User: What chemical problem does this site on the PB1 domain of rice auxin-responsive protein IAA9 pose for an antibody Fv?

Target: ANYVKVKKEGDAIGRKVDLALHSSYDELAATLARMFPTNDHQGEKKMANDDHGDAAGPVVTYEDGDGDWMLVGDVPWDDFARSVKRLKILG

Starting Fv: VH: QVQLQQPGAELVMPGASVKLSCKASGYDFVRYTYHWVKQRPGEGLEWIGEIIPVLDKINDNQKFKGKATLTVDKSSSTAYMQLSSLTSEDSAVYYCARNAGPTWGGNDIKYWGQGTSVTVSS VL: DIQMTQSPSSLSASLGGKVTITCKASQDISNYLAWYQHKPGKGPRLLIHYASTLQPGIPSRFSGSGSGRDYSFSISNLEPVDIATYYCLQSYSGRTFGAGTKLELK

This is the structural model for those sequences.
Amino acid sequence: ANYVKVKKEGDAIGRKVDLALHSSYDELAATLARMFPTNDHQGEKKMANDDHGDAAGPVVTYEDGDGDWMLVGDVPWDDFARSVKRLKILG
Amino acid sequence: QVQLQQPGAELVMPGASVKLSCKASGYDFVRYTYHWVKQRPGEGLEWIGEIIPVLDKINDNQKFKGKATLTVDKSSSTAYMQLSSLTSEDSAVYYCARNAGPTWGGNDIKYWGQGTSVTVSS
Amino acid sequence: DIQMTQSPSSLSASLGGKVTITCKASQDISNYLAWYQHKPGKGPRLLIHYASTLQPGIPSRFSGSGSGRDYSFSISNLEPVDIATYYCLQSYSGRTFGAGTKLELK
Repeated sequence: ANYVKVKKEGDAIGRKVDLALHSSYDELAATLARMFPTNDHQGEKKMANDDHGDAAGPVVTYEDGDGDWMLVGDVPWDDFARSVKRLKILG
Repeated sequence: QVQLQQPGAELVMPGASVKLSCKASGYDFVRYTYHWVKQRPGEGLEWIGEIIPVLDKINDNQKFKGKATLTVDKSSSTAYMQLSSLTSEDSAVYYCARNAGPTWGGNDIKYWGQGTSVTVSS
Repeated sequence: DIQMTQSPSSLSASLGGKVTITCKASQDISNYLAWYQHKPGKGPRLLIHYASTLQPGIPSRFSGSGSGRDYSFSISNLEPVDIATYYCLQSYSGRTFGAGTKLELK
């Protein structure tokens, strides 16, 4: 098990994700989407944003082993998985 | 829709500084990462660095440490790069650019300005 | 620092033909490599990301392949609009462009 805390900006309660169950950013994205569903018509956003250069989906950041905050996806998955301490989902 | 507007040209004196602007429009400015790229006449592209507004974080190419300073003004949706202690080696076209998306697989540089031609005259 | 060696530096090819450009990284970059087209007076255009995935709107006559340190980019059925300089860009650690390949028509 490799649990990391995940908190969405604006939510009072954080959650945990077991990164040991994930081997890619796509798998993590799917998990986060299930944990933090949006009420703002995800399908409509997907069609509009994908076609017009304003990508759908939240900005996700993480704190690494040195205490630095990084964007999720900036480094290869294996480097991310070894260094991540916690995740923050922004608007 | 995504637009990054840069001035076409800057003429500057050796030893001076210049602050290049990159005005974004058509999307939520703070959600993306902004890159700067240099191209000297007749030469290839060279990455200078990136600035990440949501983190107030800069990642630089070590080669440009001390030469280029990256900032943003979130209220005006504008990215800036200041070049200091200008020499003829700094005469180049400077592009600003934005990544494809705010999350996974979107870290590629995708949207580009038209570039600013900086000429350092003697 | 990751070095990118792009070959050749220039190409001359006929309309309707095929060209191939290569980039070799100084270390394994795990497909974190993109290909760009750059024409004078414009910003570069992203063609291919993650070594082989075409961007939306890019014709299928553009292709990319490779893994590890060795990557290739091809254009088939060459058209006059393909006259440009082409660059690879690694994004595994920092960002490093290849030196570029100028494509001219015969």

Expert: Nonpolar side chains from helices and strands lie beside loops rich in glycine and aspartate. A binder has to cover greasy surface without burying charges or backbone groups unpartnered. Every structure and outcome here is a computed prediction, not an assay result.

Numbering is sequential along each chain. HC and LC mark the antibody's heavy and light chains; unmarked residues are the target's.

User: HC Trp104, in CDR-H3, rests against Tyr25, Leu28, Ala29, Leu32, Val60 and Val72. Does HC Trp104→Leu lose or gain affinity?

Expert: Neither, by prediction. Leucine gives up Leu28 and Leu32 but keeps the rest, so this hydrophobic patch apparently doesn't require a large ring.

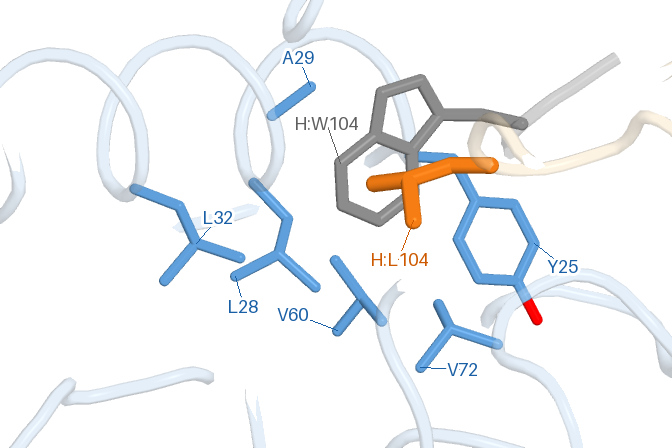
HC Trp104→Leu near Tyr25, Leu28, Val60 and Val72, with the old side chain gray, the new one orange and target residues blue. Only one of the repeated predictions is pictured each time, with dashes for its possible hydrogen bonds; the text goes by what most predictions agree on, which may be fewer bonds.

User: HC Asn107, in the same loop, hydrogen-bonds to Asp74 and the Gly73 backbone. With HC Asn107→Lys, would binding suffer?

Expert: No, it is expected to hold steady. Lysine lies against Asp74 and bonds to its backbone, while HC Trp104 gains a backbone bond with Val72. No salt bridge forms, which may be why the charge adds nothing.

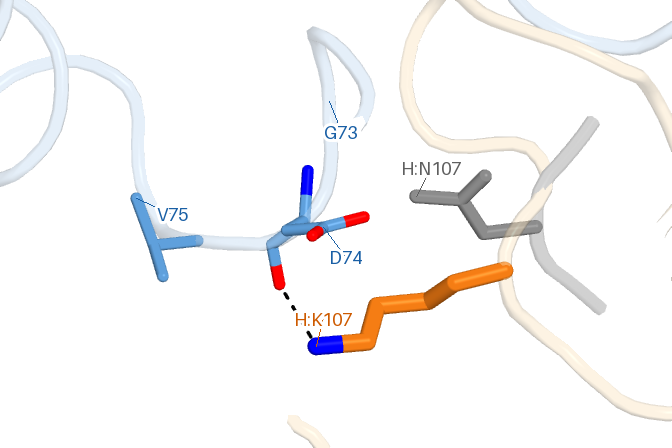
HC Asn107→Lys beside Gly73, Asp74 and Val75.

User: In CDR-H2, HC Val54 touches Leu90, and HC Leu55 covers Thr61, Trp69, Met70 and Leu71. Which way does binding move with HC Val54→Thr + HC Leu55→Phe?

Expert: Sharply downward, most likely, and no reliable pose emerges. A hydroxyl may be unwelcome on this nonpolar surface, or the rigid ring may not fit; the mutant can't separate the two.

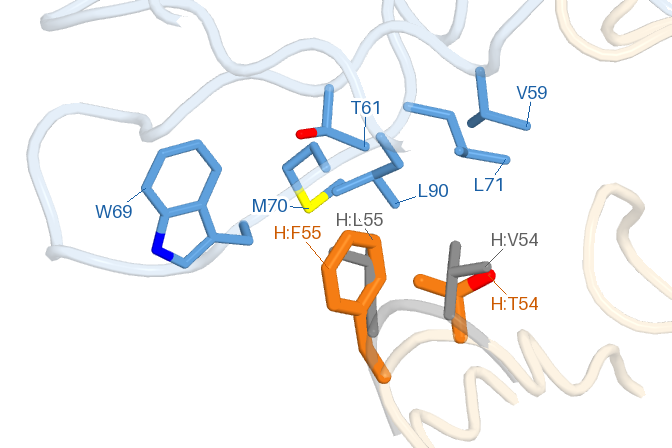
HC Val54→Thr + HC Leu55→Phe with Thr61, Trp69, Met70, Leu71 and Leu90.

User: HC Thr103, in CDR-H3, leans on Val59. Is HC Thr103→Ser a loss or a gain?

Expert: A predicted gain, making this the current lead. Position 103 now has a backbone-mediated hydrogen bond to Asn49, while HC Trp104 reaches Met47 and Ala48 and pairs backbones with Val72. Dropping threonine's methyl branch plausibly lets the loop settle more closely.

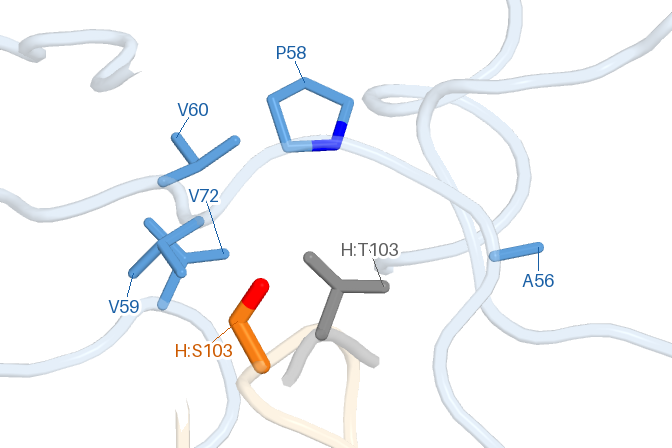
HC Thr103→Ser among Pro58, Val59, Val60 and Val72.

User: Nearby, HC Ala100 only grazes Gly53, Asp54 and Ala55, while HC Trp104 spans the hydrophobic patch, Met47 and Ala48. Would HC Ala100→Lys + HC Trp104→Leu hurt?

Expert: No, modelled binding improves, and both edits carry forward. Lysine lies against Asp54, leucine holds Tyr25, Ala29, Val60 and Val72, and HC Ser103 meets Val59 and bonds to the Val60 backbone. A positive charge may suit the acidic loop, but lysine isn't tested alone, so the credit belongs to the pair.

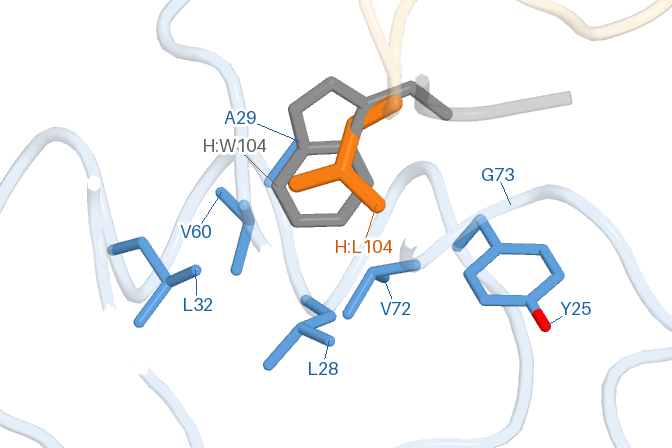
HC Trp104→Leu facing Tyr25, Ala29, Val60 and Val72.

User: HC Lys57, in CDR-H2, brushes Trp69 and Met70. LC Tyr32, in CDR-L1, sits on Pro76 and bonds to the Trp77 backbone. Where does HC Lys57→Trp + LC Tyr32→Asp take binding?

Expert: Far downward in the prediction. The antibody docks differently, with tryptophan on Glu9 and Leu90 and aspartate salt-bridged to Arg86. These contacts apparently can't replace the original arrangement, though either edit could be responsible.

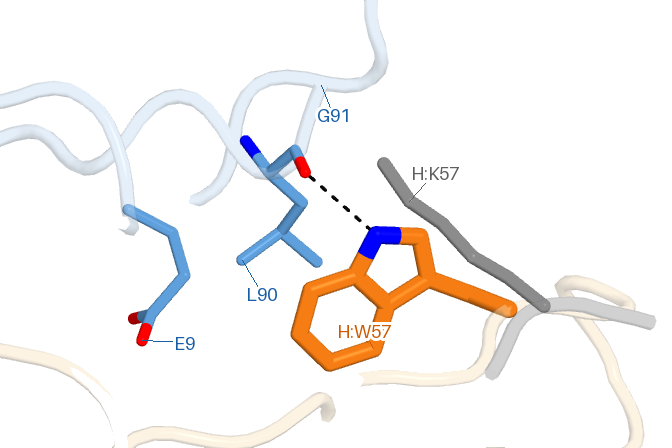
HC Lys57→Trp with Glu9, Leu90 and Gly91, the two designs superimposed.

User: HC Tyr32, in CDR-H1, has no stable contact in the current lead, and HC Leu104 sits in the hydrophobic patch. Does HC Tyr32→Phe + HC Leu104→Met lose or gain?

Expert: It loses predicted affinity. Phenylalanine touches Ala55 and methionine adds Leu28 and Leu32, but the pose shifts and HC Ser103 lets go of Val59 and Val60. That slippage may outweigh the extra packing.

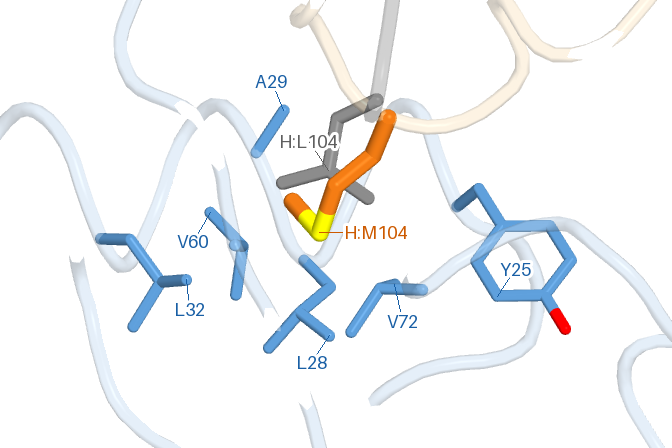
HC Leu104→Met near Tyr25, Leu28, Ala29 and Leu32.

User: HC Tyr111, at the end of CDR-H3, touches His52 and hydrogen-bonds to Asp54. Would binding suffer if HC Leu104→Met + HC Tyr111→Arg were made?

Expert: Yes, heavily, according to the prediction, which finds no dependable pose. Arginine might seem suited to an acidic loop, but the tyrosine ring may help support CDR-H3. Neither edit is isolated here.

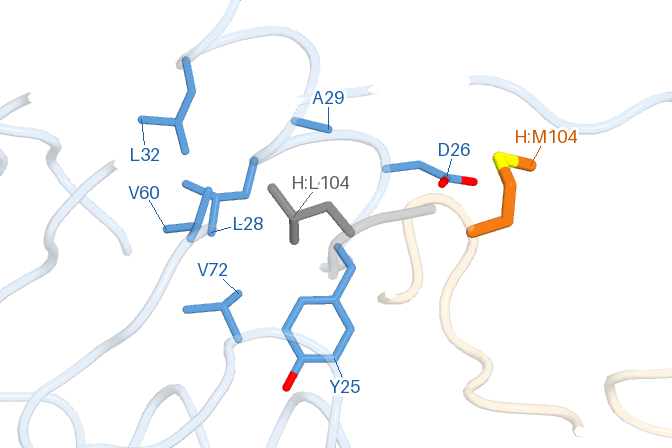
HC Leu104→Met overlaid on the current lead's pose, near Tyr25, Leu28, Val60 and Val72.

User: Suppose the current lead acquires only LC Tyr32→Arg, at the residue touching Pro76 and Trp77. Which direction does binding move?

Expert: Steeply downward, most likely, with no trustworthy pose. Tyrosine offers proline a flat face and the backbone a hydroxyl. Both charged replacements appear in poor mutants, suggesting that this spot prefers a neutral ring.

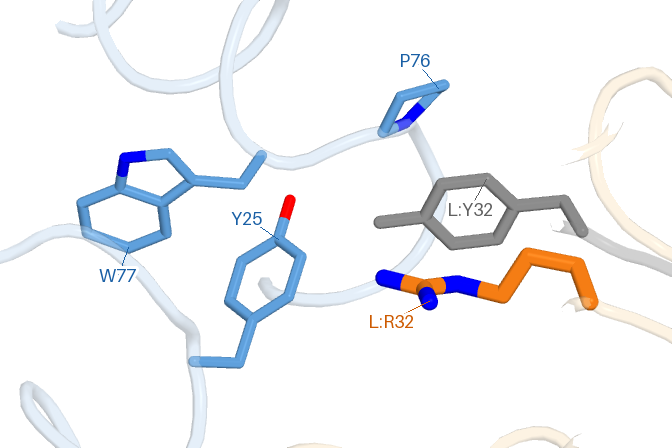
LC Tyr32→Arg beside Tyr25, Pro76 and Trp77.

User: LC Tyr92, in CDR-L3, also rests on Pro76. Does LC Tyr92→Ile lose or gain affinity?

Expert: The computed loss is large. Isoleucine still reaches Pro76, but LC Tyr32 loses its Trp77 bond while picking up Val75, and HC Ser103 loses Val59 and its bond to Val72. The ring probably helps seat both chains in a way that hydrophobicity alone doesn't.

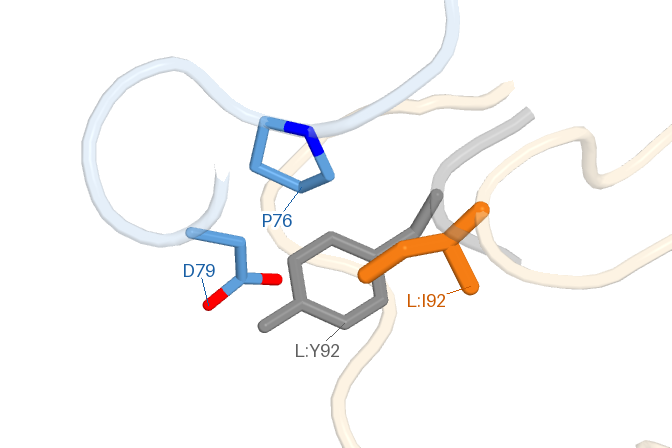
LC Tyr92→Ile near Pro76 and Asp79.

User: HC Arg31, in CDR-H1, touches Val59 and bonds to the Gly57 backbone; HC Asn107 bonds to the Gly73 backbone. Would HC Arg31→Lys + HC Asn107→Ser do harm?

Expert: No, predicted binding holds steady. Lysine keeps Val59 without the Gly57 bond, and serine preserves the Gly73 bond. Both positions seem tolerant of other polar residues.

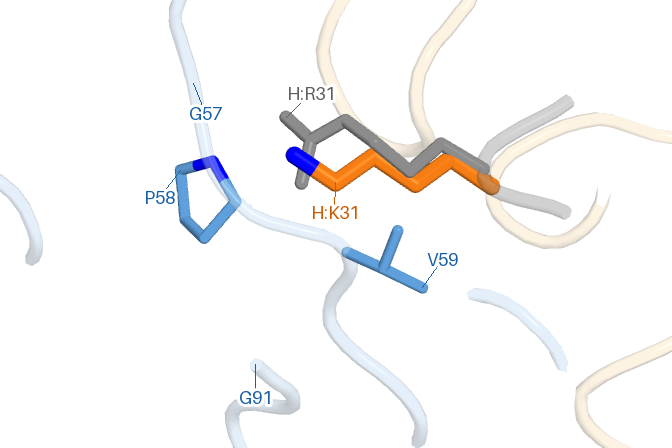
HC Arg31→Lys beside Gly57, Pro58 and Val59.

User: HC Gly105, in CDR-H3, makes no lasting contact. Which way does HC Gly105→Ser send binding?

Expert: Probably nowhere; the prediction stays flat. Serine just skims Ala55 and Gly57, presumably too lightly to matter.

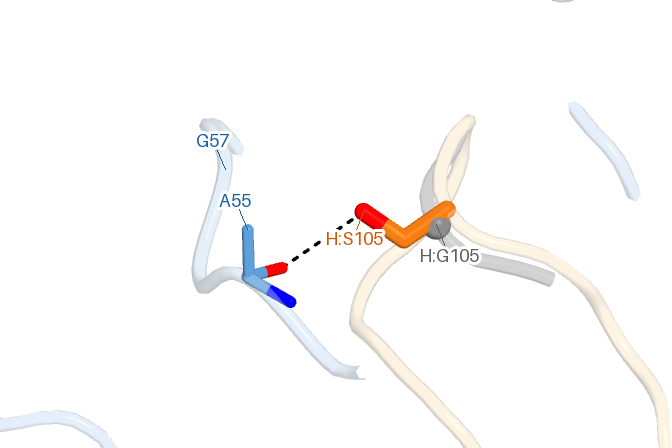
HC Gly105→Ser near Ala55 and Gly57.

User: HC Leu55 still covers Thr61 and Trp69 through Leu71, and HC Leu104 holds Tyr25, Ala29, Val60 and Val72. Is HC Leu55→Met + HC Leu104→Met a loss or a gain?

Expert: A gain in modelled affinity, so this becomes the current lead. HC Met55 keeps the same partners and HC Met104 adds Leu28. HC Lys57 now packs against Met70 and HC Asn107 bonds to the Asp74 backbone, though HC Ser103 leaves Leu71. Flexible, unbranched chains may fit these surfaces well, but HC Met104 also appears in poorer mutants, so it can't claim the gain alone.

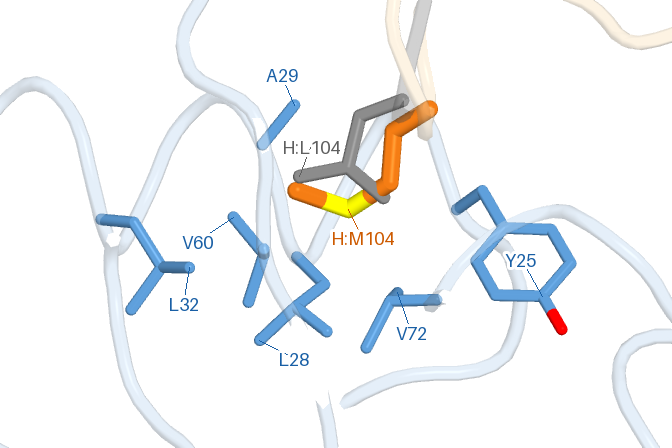
HC Leu104→Met among Tyr25, Leu28, Ala29, Val60 and Val72.

User: With HC Met104 in that patch and LC Tyr92 on Pro76, would binding suffer from HC Met104→Leu + LC Tyr92→Ser?

Expert: Yes, predicted binding falls a long way. Leucine keeps methionine's partners, but serine hardly reaches Pro76. The pose shifts, CDR-H2 changes contacts and HC Ser103 loses Val59. The missing ring is the likelier cause, since replacing it alone with isoleucine is also costly.

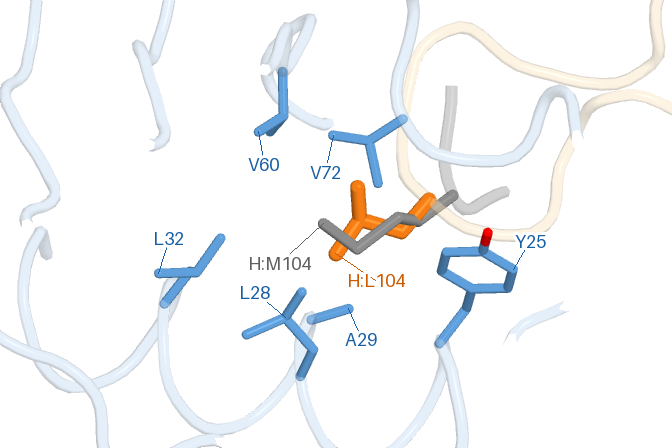
HC Met104→Leu facing Tyr25, Leu28, Ala29, Val60 and Val72.

User: HC Thr33, in CDR-H1, grazes Leu71, and HC Tyr111 now only brushes His52 and Asp54. Where does binding go with HC Thr33→Ile + HC Tyr111→Val?

Expert: Far downward, most likely, with no credible pose. Such light contacts don't explain it. Either residue may shape the antibody's own loops.

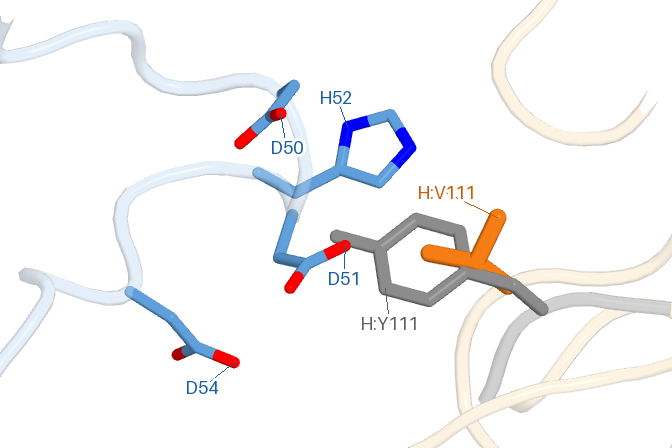
HC Tyr111→Val near Asp50, Asp51, His52 and Asp54.

User: HC Ser103 touches Val59 and bonds to the Val60 and Val72 backbones. Does HC Ser103→Thr lose or gain?

Expert: It loses a great deal of predicted affinity. Threonine touches Gly57 instead, and the pose shifts: HC Met104 loses Val60, and the bonds to Asp74 and Trp77 disappear. The added methyl probably crowds a tight spot, consistent with the earlier gain from removing it.

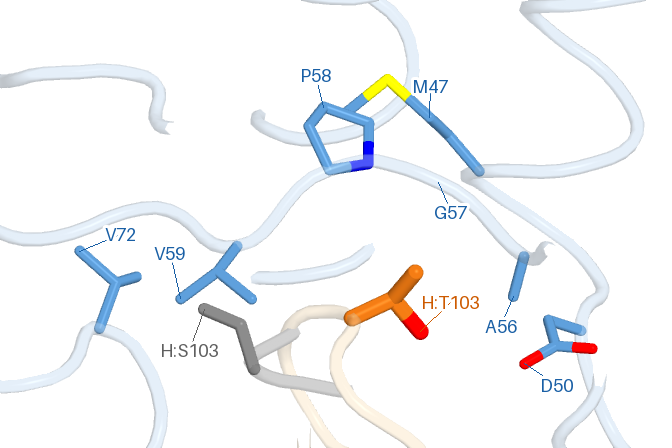
HC Ser103→Thr among Gly57, Pro58, Val59 and Val72.

User: Which design is best overall?

Expert: The current lead, carrying HC Leu55→Met + HC Ala100→Lys + HC Thr103→Ser + HC Trp104→Met. It is predicted to bind far better than the start, with a confidently modelled interface.

Final Fv: VH: QVQLQQPGAELVMPGASVKLSCKASGYDFVRYTYHWVKQRPGEGLEWIGEIIPVMDKINDNQKFKGKATLTVDKSSSTAYMQLSSLTSEDSAVYYCARNKGPSMGGNDIKYWGQGTSVTVSS VL: DIQMTQSPSSLSASLGGKVTITCKASQDISNYLAWYQHKPGKGPRLLIHYASTLQPGIPSRFSGSGSGRDYSFSISNLEPVDIATYYCLQSYSGRTFGAGTKLELK

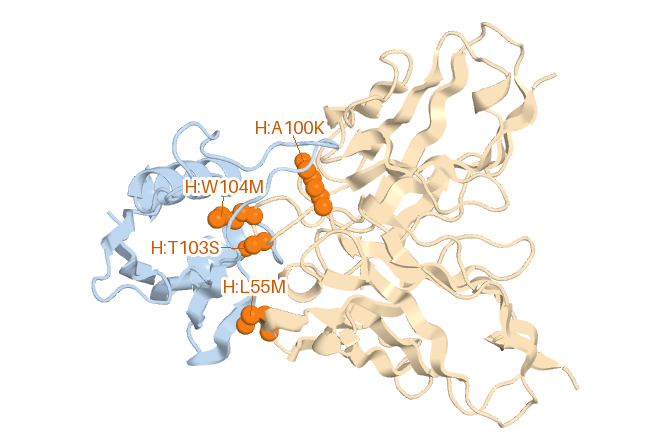
The whole final complex, with the target pale blue, the antibody pale orange and side chains that differ from the start as orange spheres.

User: What does this target want from a binder?

Expert: The predictions favor a small, unbranched serine at HC 103, bonding to the Val60 and Val72 backbones, and a nonpolar side chain at HC 104 for the patch around Tyr25. Methionines there and at HC 55, over Trp69 through Leu71, work well together. They also favor tyrosines at LC 32 and LC 92 against Pro76. Lysine at HC 100 appears compatible with the acidic loop, while HC 31, HC 105 and HC 107 tolerate the polar swaps tried.

They disfavor a branch at HC 103, charge at LC 32 and loss of the ring at LC 92. Replacing HC Tyr111, or combining a polar HC 54 with an aromatic HC 55, also looks risky, though that evidence comes only from paired edits.